Interviewer: One arginine stands out at this site. It sits in a loop of the target, the energy transducer TonB from Burkholderiaceae, and the starting antibody meets it with two acids. Here are the sequences, with residues numbered straight along each chain.
Target: MPLPESRTIPSQGYAEKVARRVRANVVARFAIQGNPSAVIAVKCAPSGALLSVALQRPSGNPQWDRAVLAAVEKSAPMPRDVDGATPAHIVLTFQPKG
Starting antibody, heavy and light chains: VH: QVKLVQSGAEVKKPGASVKVSCKASGYTFTDYPIAWVRQAPGQGLEWIGEIDPEVGDTNYAQKFQGRATMTADTSTSTVYMELSSLRSEDTAVYYCARERIPGDGLDVWGQGTTVTVSS VL: DIQMTQSPSSLSASVGDRVTITCQASQDIKKNLNWYQQKPGKAPKLLIYYASRLQSGVPSRFSGSGSGTDYTFTISSLQPEDIATYYCQQSISSPLTFGGGTKVEIK

The two are predicted to dock like this:
């Protein structure tokens, strides 16, 4: 039984485009100390529907992590890449100060 | 099982202060902000402010800046809201409420504390 | 501050009627709009968050929709226990302002 290979690496600029969409949906009303970095792993259907969203690396700040996870979920469906399908795997990094 | 329990009713004179407590149980206290909302008799809901109990950071509506003070005691899982320089128009029911995550609304509310300010 | 304009201020409808309440924000709130039900003498109860997501335990006759500045709350078939005042609230930025409320009565 062949496992589908994760399709090609997203095109240049795709992750930045998704990150901008997600960033626009972040709601953070309290100052977050430092610049904690959260890494989010996203699995998508070709349509852009979210199949899973997970903290690949927690930032050390639970409120930041929750805000970013919520923003990722609010950003669905994810945009199609240049081949007309959403990449099956997207890894995103978010910090409060960019 | 998630619960917010507030202190009892208060009667105060103008110029006094009131301190209302809100004890949380059934969840990790420091993971969720607590907001305070009041409702004057026959009136709508008015947001006073919020506190991040993990670090004690606060936001207040401009109307209450300088009069409202919110604090959190993590050892007792309790948030306090103190309102100073009370006036008759501060007569209201004061609610604490938990925000599930930023932007998702206030999902658990305390039972309310009636504060009456009369001369 | 983001102003929330809610209408109507009151309405009266029969059991089984479809009820619609609207809420307009003074600026784009990106679906960060919540709906609460409050019965006399009780704390408010969250029904809908993020414009359209139903809170756990809330009957499916309640729904919400909208985007940008314009949001709608619907009770598909009004029940006697739905007599209450309903409030919208934006939750994108402090202060987290509420609409003026809509009192729903049954006739």
């Amino acid at each position: 039984m062949p496992l589908p290979e994760s399709r090609t690496i997203p095109s240049q600029g795709y992750a930045e485009k998704v990150a901008r969409r997600v960033r626009a949906n972040v709601v953070a009303r309290f100052a977050i100390q430092g610049n904690p970095s959260a890494v989010i792993a996203v699995k998508c259907a070709p349509s852009g529907a979210l199949l899973s969203v997970a903290l690949q690396r927690p930032s050390g700040n639970p409120q930041w992590d929750r805000a970013v996870l919520a923003a990722v979920e609010k950003s669905a469906p994810m945009p199609r890449d240049v081949d007309g399908a959403t990449p099956a795997h997207i890894v995103l990094t978010f910090q409060p100060k960019g | 099982q998630v619960k917010l329990v507030q202190s009892g009713a208060e009667v105060k004179k103008p110029g006094a202060s009131v301190k209302v407590s809100c004890k949380a149980s059934g969840y990790t206290f420091t993971d969720y902000p607590i907001a305070w909302v009041r409702q004057a008799p026959g009136q709508g809901l008015e947001w006073i402010g919020e506190i991040d109990p993990e670090v004690g950071d606060t936001n207040y509506a401009q109307k209450f800046q300088g009069r409202a003070t919110m604090t959190a005691d993590t050892s007792t899982s309790t948030v306090y809201m103190e309102l100073s320089s009370l006036r008759s128009e501060d007569t209201a029911v004061y609610y604490c409420a938990r925000e599930r995550i930023p932007g998702d609304g206030l999902d658990v509310w305390g039972q309310g504390t009636t504060v009456t300010v009369s001369s | 501050d983001i102003q929330m304009t809610q209408s109507p201020s009151s309405l009266s409808a029969s059991v089984g009627d479809r009820v619609t309440i609207t809420c307009q924000a003074s600026q784009d709130i990106k679906k960060n709009l919540n709906w609460y039900q409050q019965k006399p003498g009780k704390a408010p109860k969250l029904l809908i968050y993020y414009a359209s997501r139903l809170q756990s335990g809330v009957p499916s006759r309640f729904s919400g929709s909208g985007s940008g500045t314009d949001y709608t709350f619907t009770i598909s078939s009004l029940q006697p226990e739905d007599i209450a005042t309903y409030y919208c609230q934006q939750s994108i930025s402090s202060p987290l302002t509420f609409g003026g409320g809509t009192k729903v009565e049954i006739k």

Designer: That arginine is Arg29. Heavy-chain Glu50 and Glu99 both form salt bridges with it, and light-chain Leu96 packs against it. Its neighbour Phe30 lies against heavy-chain Pro33, Glu50, Asp52 and Asp57. On a nearby helix, the target's Lys74 pairs with heavy-chain Asp104. All of this, structures and binding effects alike, is a model's reasonable guess, not a measurement. Each mutant is compared with the parent, meaning the best design so far.

Interviewer: The first mutant combines heavy-chain Gly103Arg with light-chain Ser94Ala and Leu96Phe. Gly103 grazes the target's Val27 and Arg29, Ser94 grazes Arg29, and Leu96 packs on Arg29. Do these substitutions raise, lower or preserve binding?

Designer: They lower it, by a large predicted margin, so the parent stays. The model can't place this mutant reliably, so there are no new contacts to read. The added arginine may be repelled by the target's Arg29, but the three substitutions can't be separated.

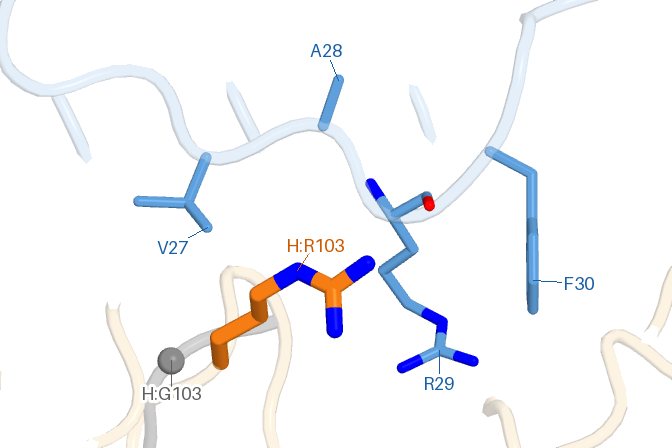
Heavy-chain Gly103Arg near the target's Val27, Ala28, Arg29 and Phe30, with the old side chain gray, the new one orange and the target blue. Dashes in these pictures mark polar contacts in a single prediction; the discussion ignores those that don't recur across predictions.

Interviewer: Next come heavy-chain Ile51Met and Glu54Asp with light-chain Arg53Lys. All three old residues touch the target lightly: Ile51 at Phe30, Glu54 at Pro62 and Gln63, Arg53 at Glu73 and Lys74. Would this mutant bind better or worse than the parent?

Designer: Neither; it's predicted to be about the same, and the parent stays. Met51 still brushes Phe30, Asp54 keeps only Gln63, and Lys53 has no steady contact. Each substitution preserves the character of its side chain, which probably explains the small effect.

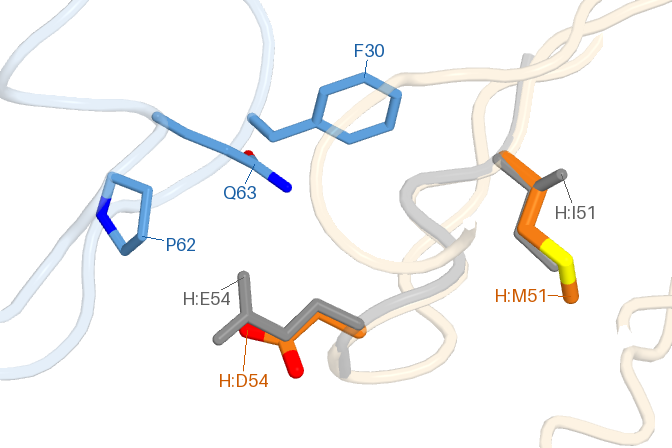
Heavy-chain Glu54Asp and Ile51Met beside the target's Phe30, Pro62 and Gln63.

Interviewer: Now heavy-chain Glu54Tyr and Asn59Trp with light-chain Arg53Tyr. Glu54 and Arg53 make those same light contacts, while the side chain of Asn59 hydrogen-bonds to the backbone of the target's Arg29. Is this an upgrade over the parent?

Designer: No, it's a downgrade, and a large one by prediction. The parent stays. Again the mutant has no trustworthy pose. Three bulky aromatic rings arriving together may simply be too much to fit, though which one matters most is unknown.

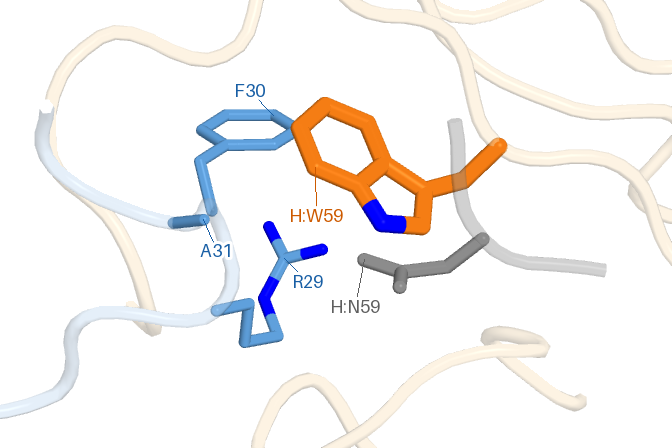
Heavy-chain Asn59Trp beside the target's Arg29, Phe30 and Ala31.

Interviewer: Hey, heavy-chain Asp104Gly on its own: good idea or bad idea? Asp104 holds that salt bridge with the target's Lys74.

Designer: Good idea; affinity is predicted to rise plainly, and Asp104Gly is carried forward in the new parent. Gly104 has no steady contact, and heavy-chain Pro102 no longer packs on the target's Val27. The lost contacts don't explain a gain. Perhaps the acid was also uncomfortable near Glu73, the target's own acid next to Lys74.

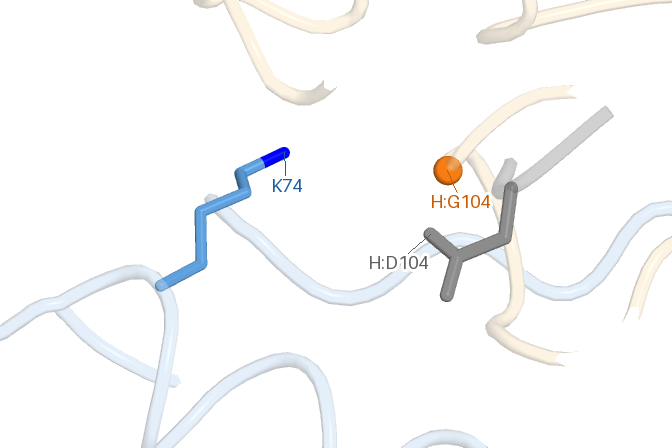
Heavy-chain Asp104Gly beside the target's Lys74.

Interviewer: On that parent, take heavy-chain Asp31Ser and Gly104Glu with light-chain Ser94Asn. Asp31 meets the target's Arg66 through a salt bridge and a backbone hydrogen bond, Gly104 touches nothing steadily, and Ser94 grazes Arg29. Enhancing, neutral or detrimental?

Designer: Detrimental, with a large predicted loss, so the parent stays. Ser31 keeps the backbone hydrogen bond but not the salt bridge. Asn94 actually gains a hydrogen bond to the backbone of Arg29, and heavy-chain Asp52, Glu54 and Asn59 gain packing. Glu104, however, sits close to the target's Glu73, and that like charge may contribute to the loss.

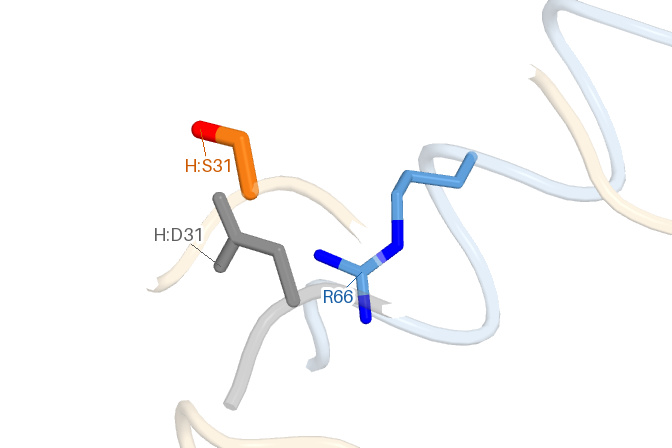
Heavy-chain Asp31Ser beside the target's Arg66.

Interviewer: Heavy-chain Glu50Gln and Asp52Leu, plus light-chain Ile92Tyr. Glu50 pairs with the target's Arg29 and packs on Phe30; Asp52 packs on Phe30 and hydrogen-bonds to Gln63; Ile92 brushes Val27 and Arg29. Good or bad for binding?

Designer: Bad, by a large predicted margin; the parent stays. No reliable pose emerges. Removing two negative charges from a site rich in arginine is a plausible cause, but Tyr92 arrives with them and can't be ruled out.

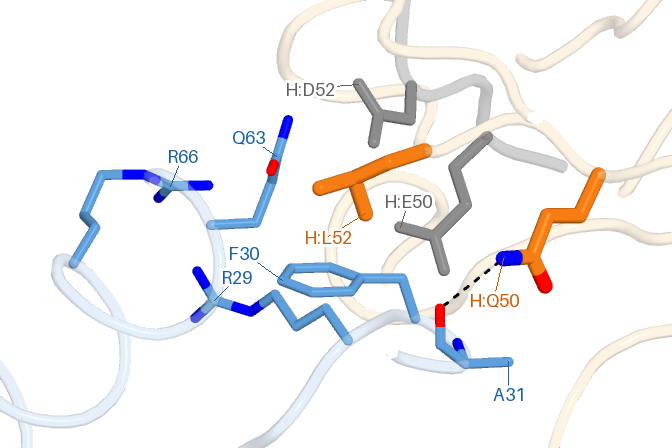
Heavy-chain Asp52Leu and Glu50Gln near the target's Arg29, Phe30, Ala31, Gln63 and Arg66.

Interviewer: Heavy-chain Asp31Ser again, this time alone, giving up the charged partner of the target's Arg66. Does it raise, lower or preserve binding?

Designer: It preserves it, by prediction, and the parent is unchanged. Ser31 only grazes Arg66, with both the salt bridge and the backbone hydrogen bond gone. That pairing therefore seems to be worth little here.

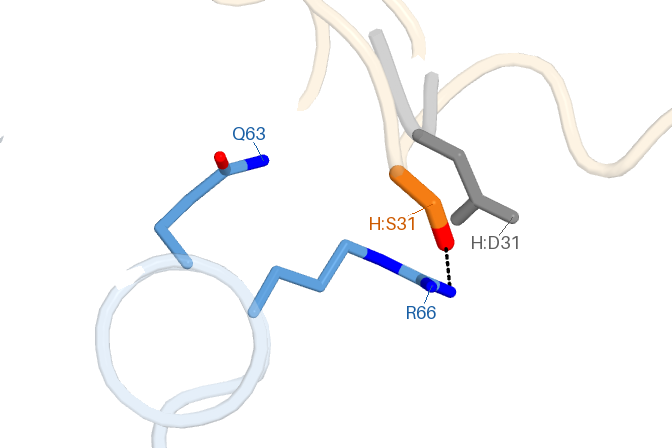
Heavy-chain Asp31Ser, shown with the target's Gln63 and Arg66.

Interviewer: Light-chain Ser94Val, where Ser94 just grazes the target's Arg29. Better or worse than the parent?

Designer: Neither; the prediction puts them level, and the parent stays. Val94 grazes Arg29 much as Ser94 does. One small side chain replaces another at a light contact, so little probably changes.

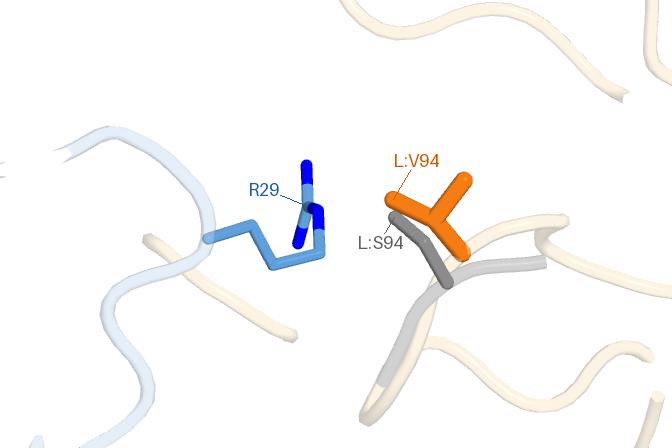
Light-chain Ser94Val beside the target's Arg29.

Interviewer: Heavy-chain Asp31Ser, Gly56Asp and Gly105Ala together. Asp31 is the partner of the target's Arg66, and neither glycine has a steady contact. An upgrade?

Designer: No, it's a downgrade, predicted plainly worse, and the parent stays. Ser31 grazes Arg66, while Asp56 and Ala105 touch nothing steadily. Heavy-chain Asp52 gains a salt bridge with Arg66, and Tyr32 loses its packing there. Asp31Ser alone comes out level, so the other two are probably involved, but the contacts don't show how.

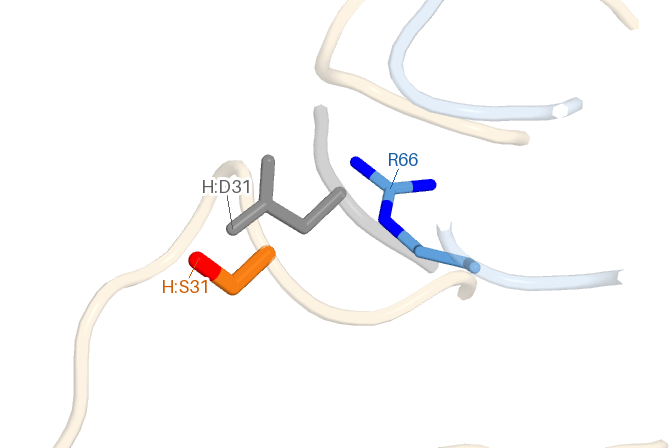
Heavy-chain Asp31Ser from the triple mutant, beside the target's Arg66.

Interviewer: Hey, light-chain Ile92Trp: good idea or bad idea? Ile92 lightly touches the target's Val27 and Arg29.

Designer: Bad idea; binding is predicted to drop sharply, and the parent stays. The binder's pose shifts, Trp92 finds no steady contact, and heavy-chain Tyr32 stops packing on the target's Arg66. Tryptophan is far larger than isoleucine, so it probably doesn't fit.

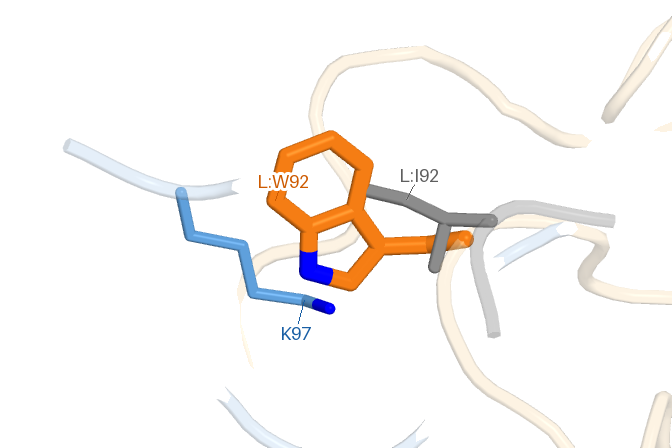
Light-chain Ile92Trp near the target's Lys97, with the old binder laid onto the new pose.

Interviewer: Heavy-chain Pro102Leu. In this parent, Pro102 packs on the target's Arg66, Ala67 and Ala70. Enhancing, neutral or detrimental?

Designer: Detrimental, a plain predicted loss, so the parent stays. Leu102 packs on the target's Leu69 instead, and heavy-chain Tyr32 loses Arg66, though Asp52 gains packing on Gln63. Proline's compact, rigid ring may suit this spot better than a longer, flexible chain.

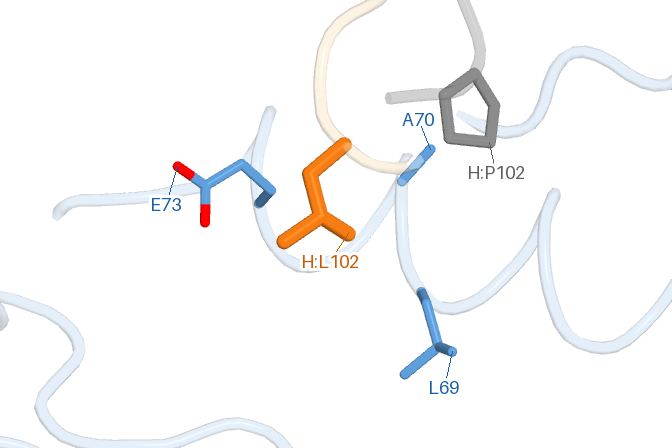
Heavy-chain Pro102Leu near the target's Leu69, Ala70 and Glu73, with the old binder laid onto the new pose.

Interviewer: The same proline, now heavy-chain Pro102Trp. Good or bad for binding?

Designer: Bad, and the predicted drop is large; the parent stays. The pose shifts, Trp102 packs on the target's Glu73, and heavy-chain Asp31 and Tyr32 both lose Arg66. The ring is probably too big for the place proline fills.

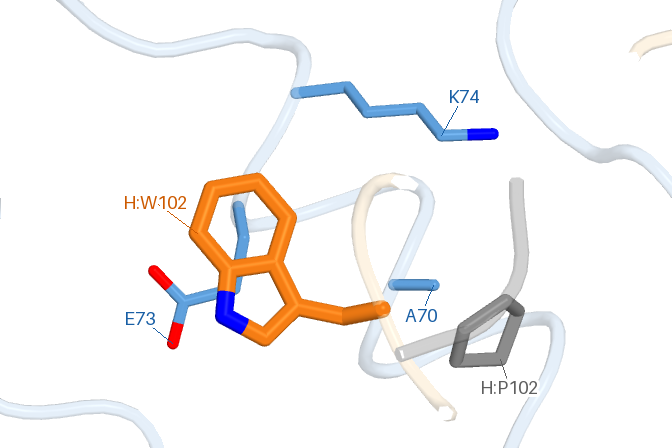
Heavy-chain Pro102Trp near the target's Ala70, Glu73 and Lys74, with the old binder laid onto the new pose.

Interviewer: Heavy-chain Asp31Arg, Glu99Ala and Pro102Ser. Asp31 pairs with the target's Arg66, Glu99 with Arg29, and Pro102 packs as before. Do they raise, lower or preserve binding?

Designer: They lower it, with a large predicted loss, and the parent stays. Arg31 keeps only a backbone hydrogen bond to Arg66, Ala99 merely grazes Arg29, and Ser102 turns to Ala70 and Glu73. Heavy-chain Asp52 gains a salt bridge with Arg66, which evidently doesn't compensate. Losing the acid opposite Arg29 is a likely factor, but not an isolated one.

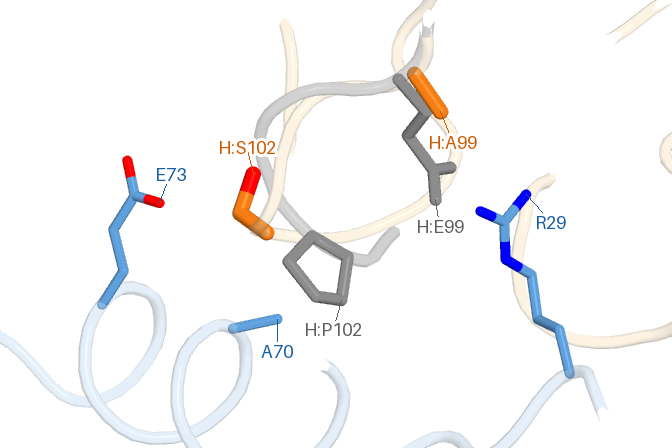
Heavy-chain Pro102Ser and Glu99Ala near the target's Arg29, Ala70 and Glu73, with the old binder laid onto the new pose.

Interviewer: Heavy-chain Glu50Asp, Ile51Trp and Asp57Val. Glu50 pairs with the target's Arg29 and packs on Phe30, Ile51 brushes Phe30, and Asp57 packs on it. Better or worse than the parent?

Designer: Worse, by a large predicted margin; the parent stays. Asp50 keeps both the salt bridge and the packing, and Val57 still packs on Phe30. Trp51 has no steady contact, and light-chain Ser91 loses its backbone hydrogen bond to Arg29. The bulk of Trp51 is one suspect, though the trio can't be untangled.

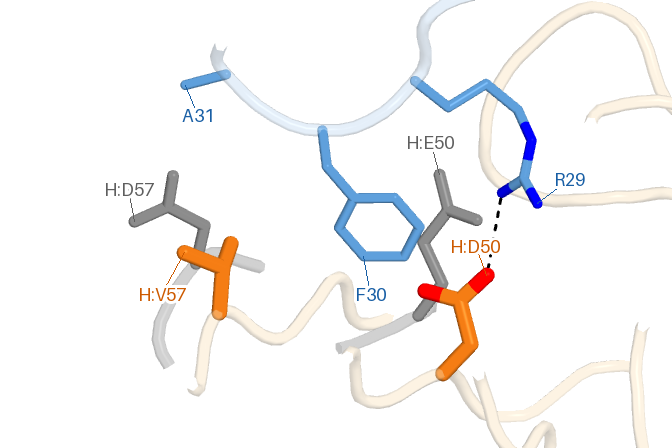
Heavy-chain Glu50Asp and Asp57Val near the target's Arg29, Phe30 and Ala31.

Interviewer: Heavy-chain Asn59Ile, which removes the side chain that hydrogen-bonds to the backbone of the target's Arg29. Is that an upgrade?

Designer: No, it's a sideways move: predicted binding is about the same, and the parent stays. Ile59 packs on Arg29 and Phe30. That greasy contact probably makes up for the missing hydrogen bond.

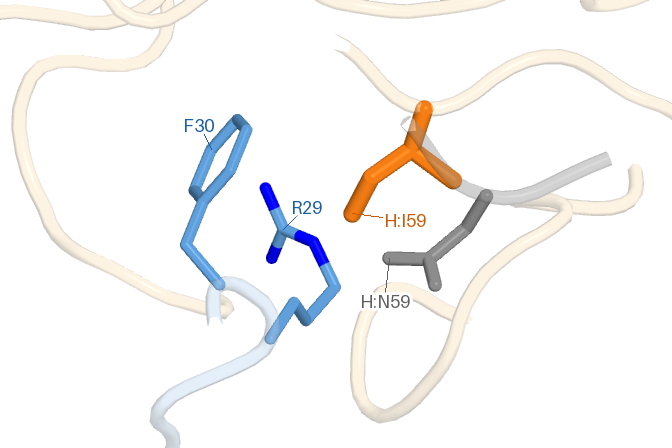
Heavy-chain Asn59Ile beside the target's Arg29 and Phe30.

Interviewer: Hey, heavy-chain Pro33Asn, Gly56Asp and Ile101Val together: good idea or bad idea? Pro33 packs on the target's Phe30, Gly56 touches nothing steadily, and Ile101 grazes Ala70.

Designer: Good idea; affinity is predicted to rise plainly. All three join Asp104Gly in the new parent. Asn33 only grazes Arg29 and Phe30, and Asp56 stays out of contact, but Val101 now packs on Ala70. Heavy-chain Asp52 takes over the salt bridge with Arg66 as Asp31 lets go. The slimmer valine may sit better against that small alanine, but no single substitution can claim the gain.

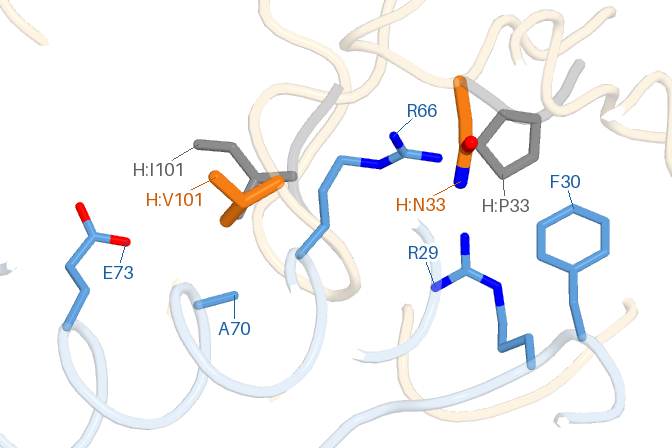
Heavy-chain Pro33Asn and Ile101Val near the target's Arg29, Phe30, Arg66, Ala70 and Glu73.

Interviewer: On this parent, light-chain Ser94Asn alone, with Ser94 still grazing the target's Arg29. Enhancing, neutral or detrimental?

Designer: Detrimental, with a large predicted loss; the parent stays. The pose shifts, Asn94 has no steady contact, heavy-chain Val55 loses Gln63, and light-chain Arg53 loses its packing on Lys74. Asparagine is bulkier than serine and more polar than valine, which may be why it isn't tolerated.

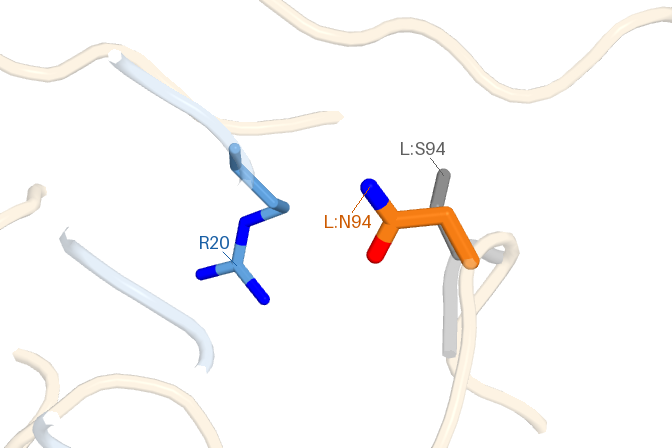
Light-chain Ser94Asn near the target's Arg20, with the old binder laid onto the new pose.

Interviewer: Heavy-chain Asp31Ser and Pro102Val with light-chain Ser94Asn. Here Asp31 and Ser94 only graze the target's Arg66 and Arg29, while Pro102 packs on Arg66. Good or bad for binding?

Designer: Bad, with a large predicted drop, and the parent stays. There is no dependable pose to interpret. Ser94Asn is just as damaging alone, so it probably accounts for much of this, whatever Val102 adds.

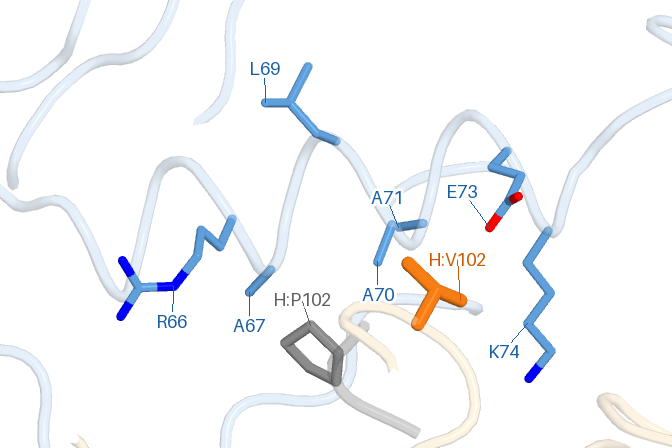
Heavy-chain Pro102Val near the target's Arg66, Ala67, Leu69, Ala70, Ala71, Glu73 and Lys74, with the mutant laid onto the parent's pose.

Interviewer: Which design is best overall?

Designer: The parent as it now stands, with heavy-chain Asp104Gly, Pro33Asn, Gly56Asp and Ile101Val. It is predicted to bind far better than the starting antibody.
Best design, heavy and light chains: VH: QVKLVQSGAEVKKPGASVKVSCKASGYTFTDYNIAWVRQAPGQGLEWIGEIDPEVDDTNYAQKFQGRATMTADTSTSTVYMELSSLRSEDTAVYYCARERVPGGGLDVWGQGTTVTVSS VL: DIQMTQSPSSLSASVGDRVTITCQASQDIKKNLNWYQQKPGKAPKLLIYYASRLQSGVPSRFSGSGSGTDYTFTISSLQPEDIATYYCQQSISSPLTFGGGTKVEIK

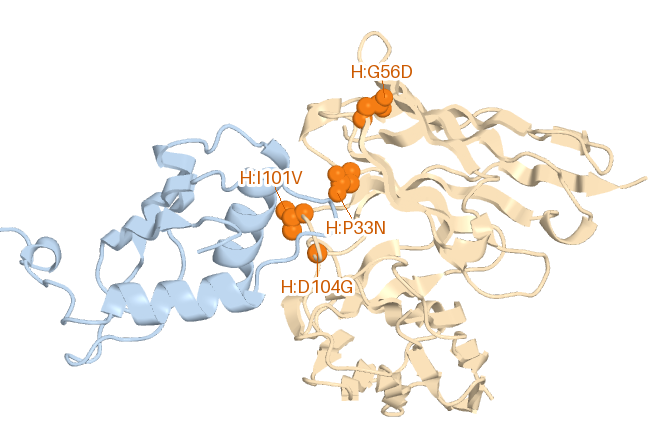
The whole complex, with the target pale blue, the binder pale orange, and side chains that differ from the start as orange spheres.

Interviewer: So what does this target want from a binder?

Designer: The predictions favor acids facing its arginines. Heavy-chain Glu50 and Glu99 hold Arg29, and mutants that change either one fall badly, though always alongside other substitutions. Asp52 serves Arg66, Gln63 and Phe30, while Asp31 looks dispensable. Position 59 accepts either asparagine's hydrogen bond or isoleucine's packing.

Against the helix, keep heavy-chain Pro102: leucine and tryptophan each lose on their own. Val101 fits beside Ala70 in the best design, though its share of the gain is unproven. At 104, glycine is favored over aspartate, and an acid there risks meeting Glu73. Heavy-chain Arg100 is the better match for Glu73, forming a salt bridge with it.

On the light chain, Asn32, Tyr50 and Arg53 cover Lys74, and Leu96 packs on Arg29. Position 94 wants something small, such as serine or valine, not asparagine. Position 92 favors isoleucine over tryptophan. Above all, be wary of large aromatic substitutions: every mutant that adds one is predicted to do far worse, even if only Pro102Trp and Ile92Trp show it alone.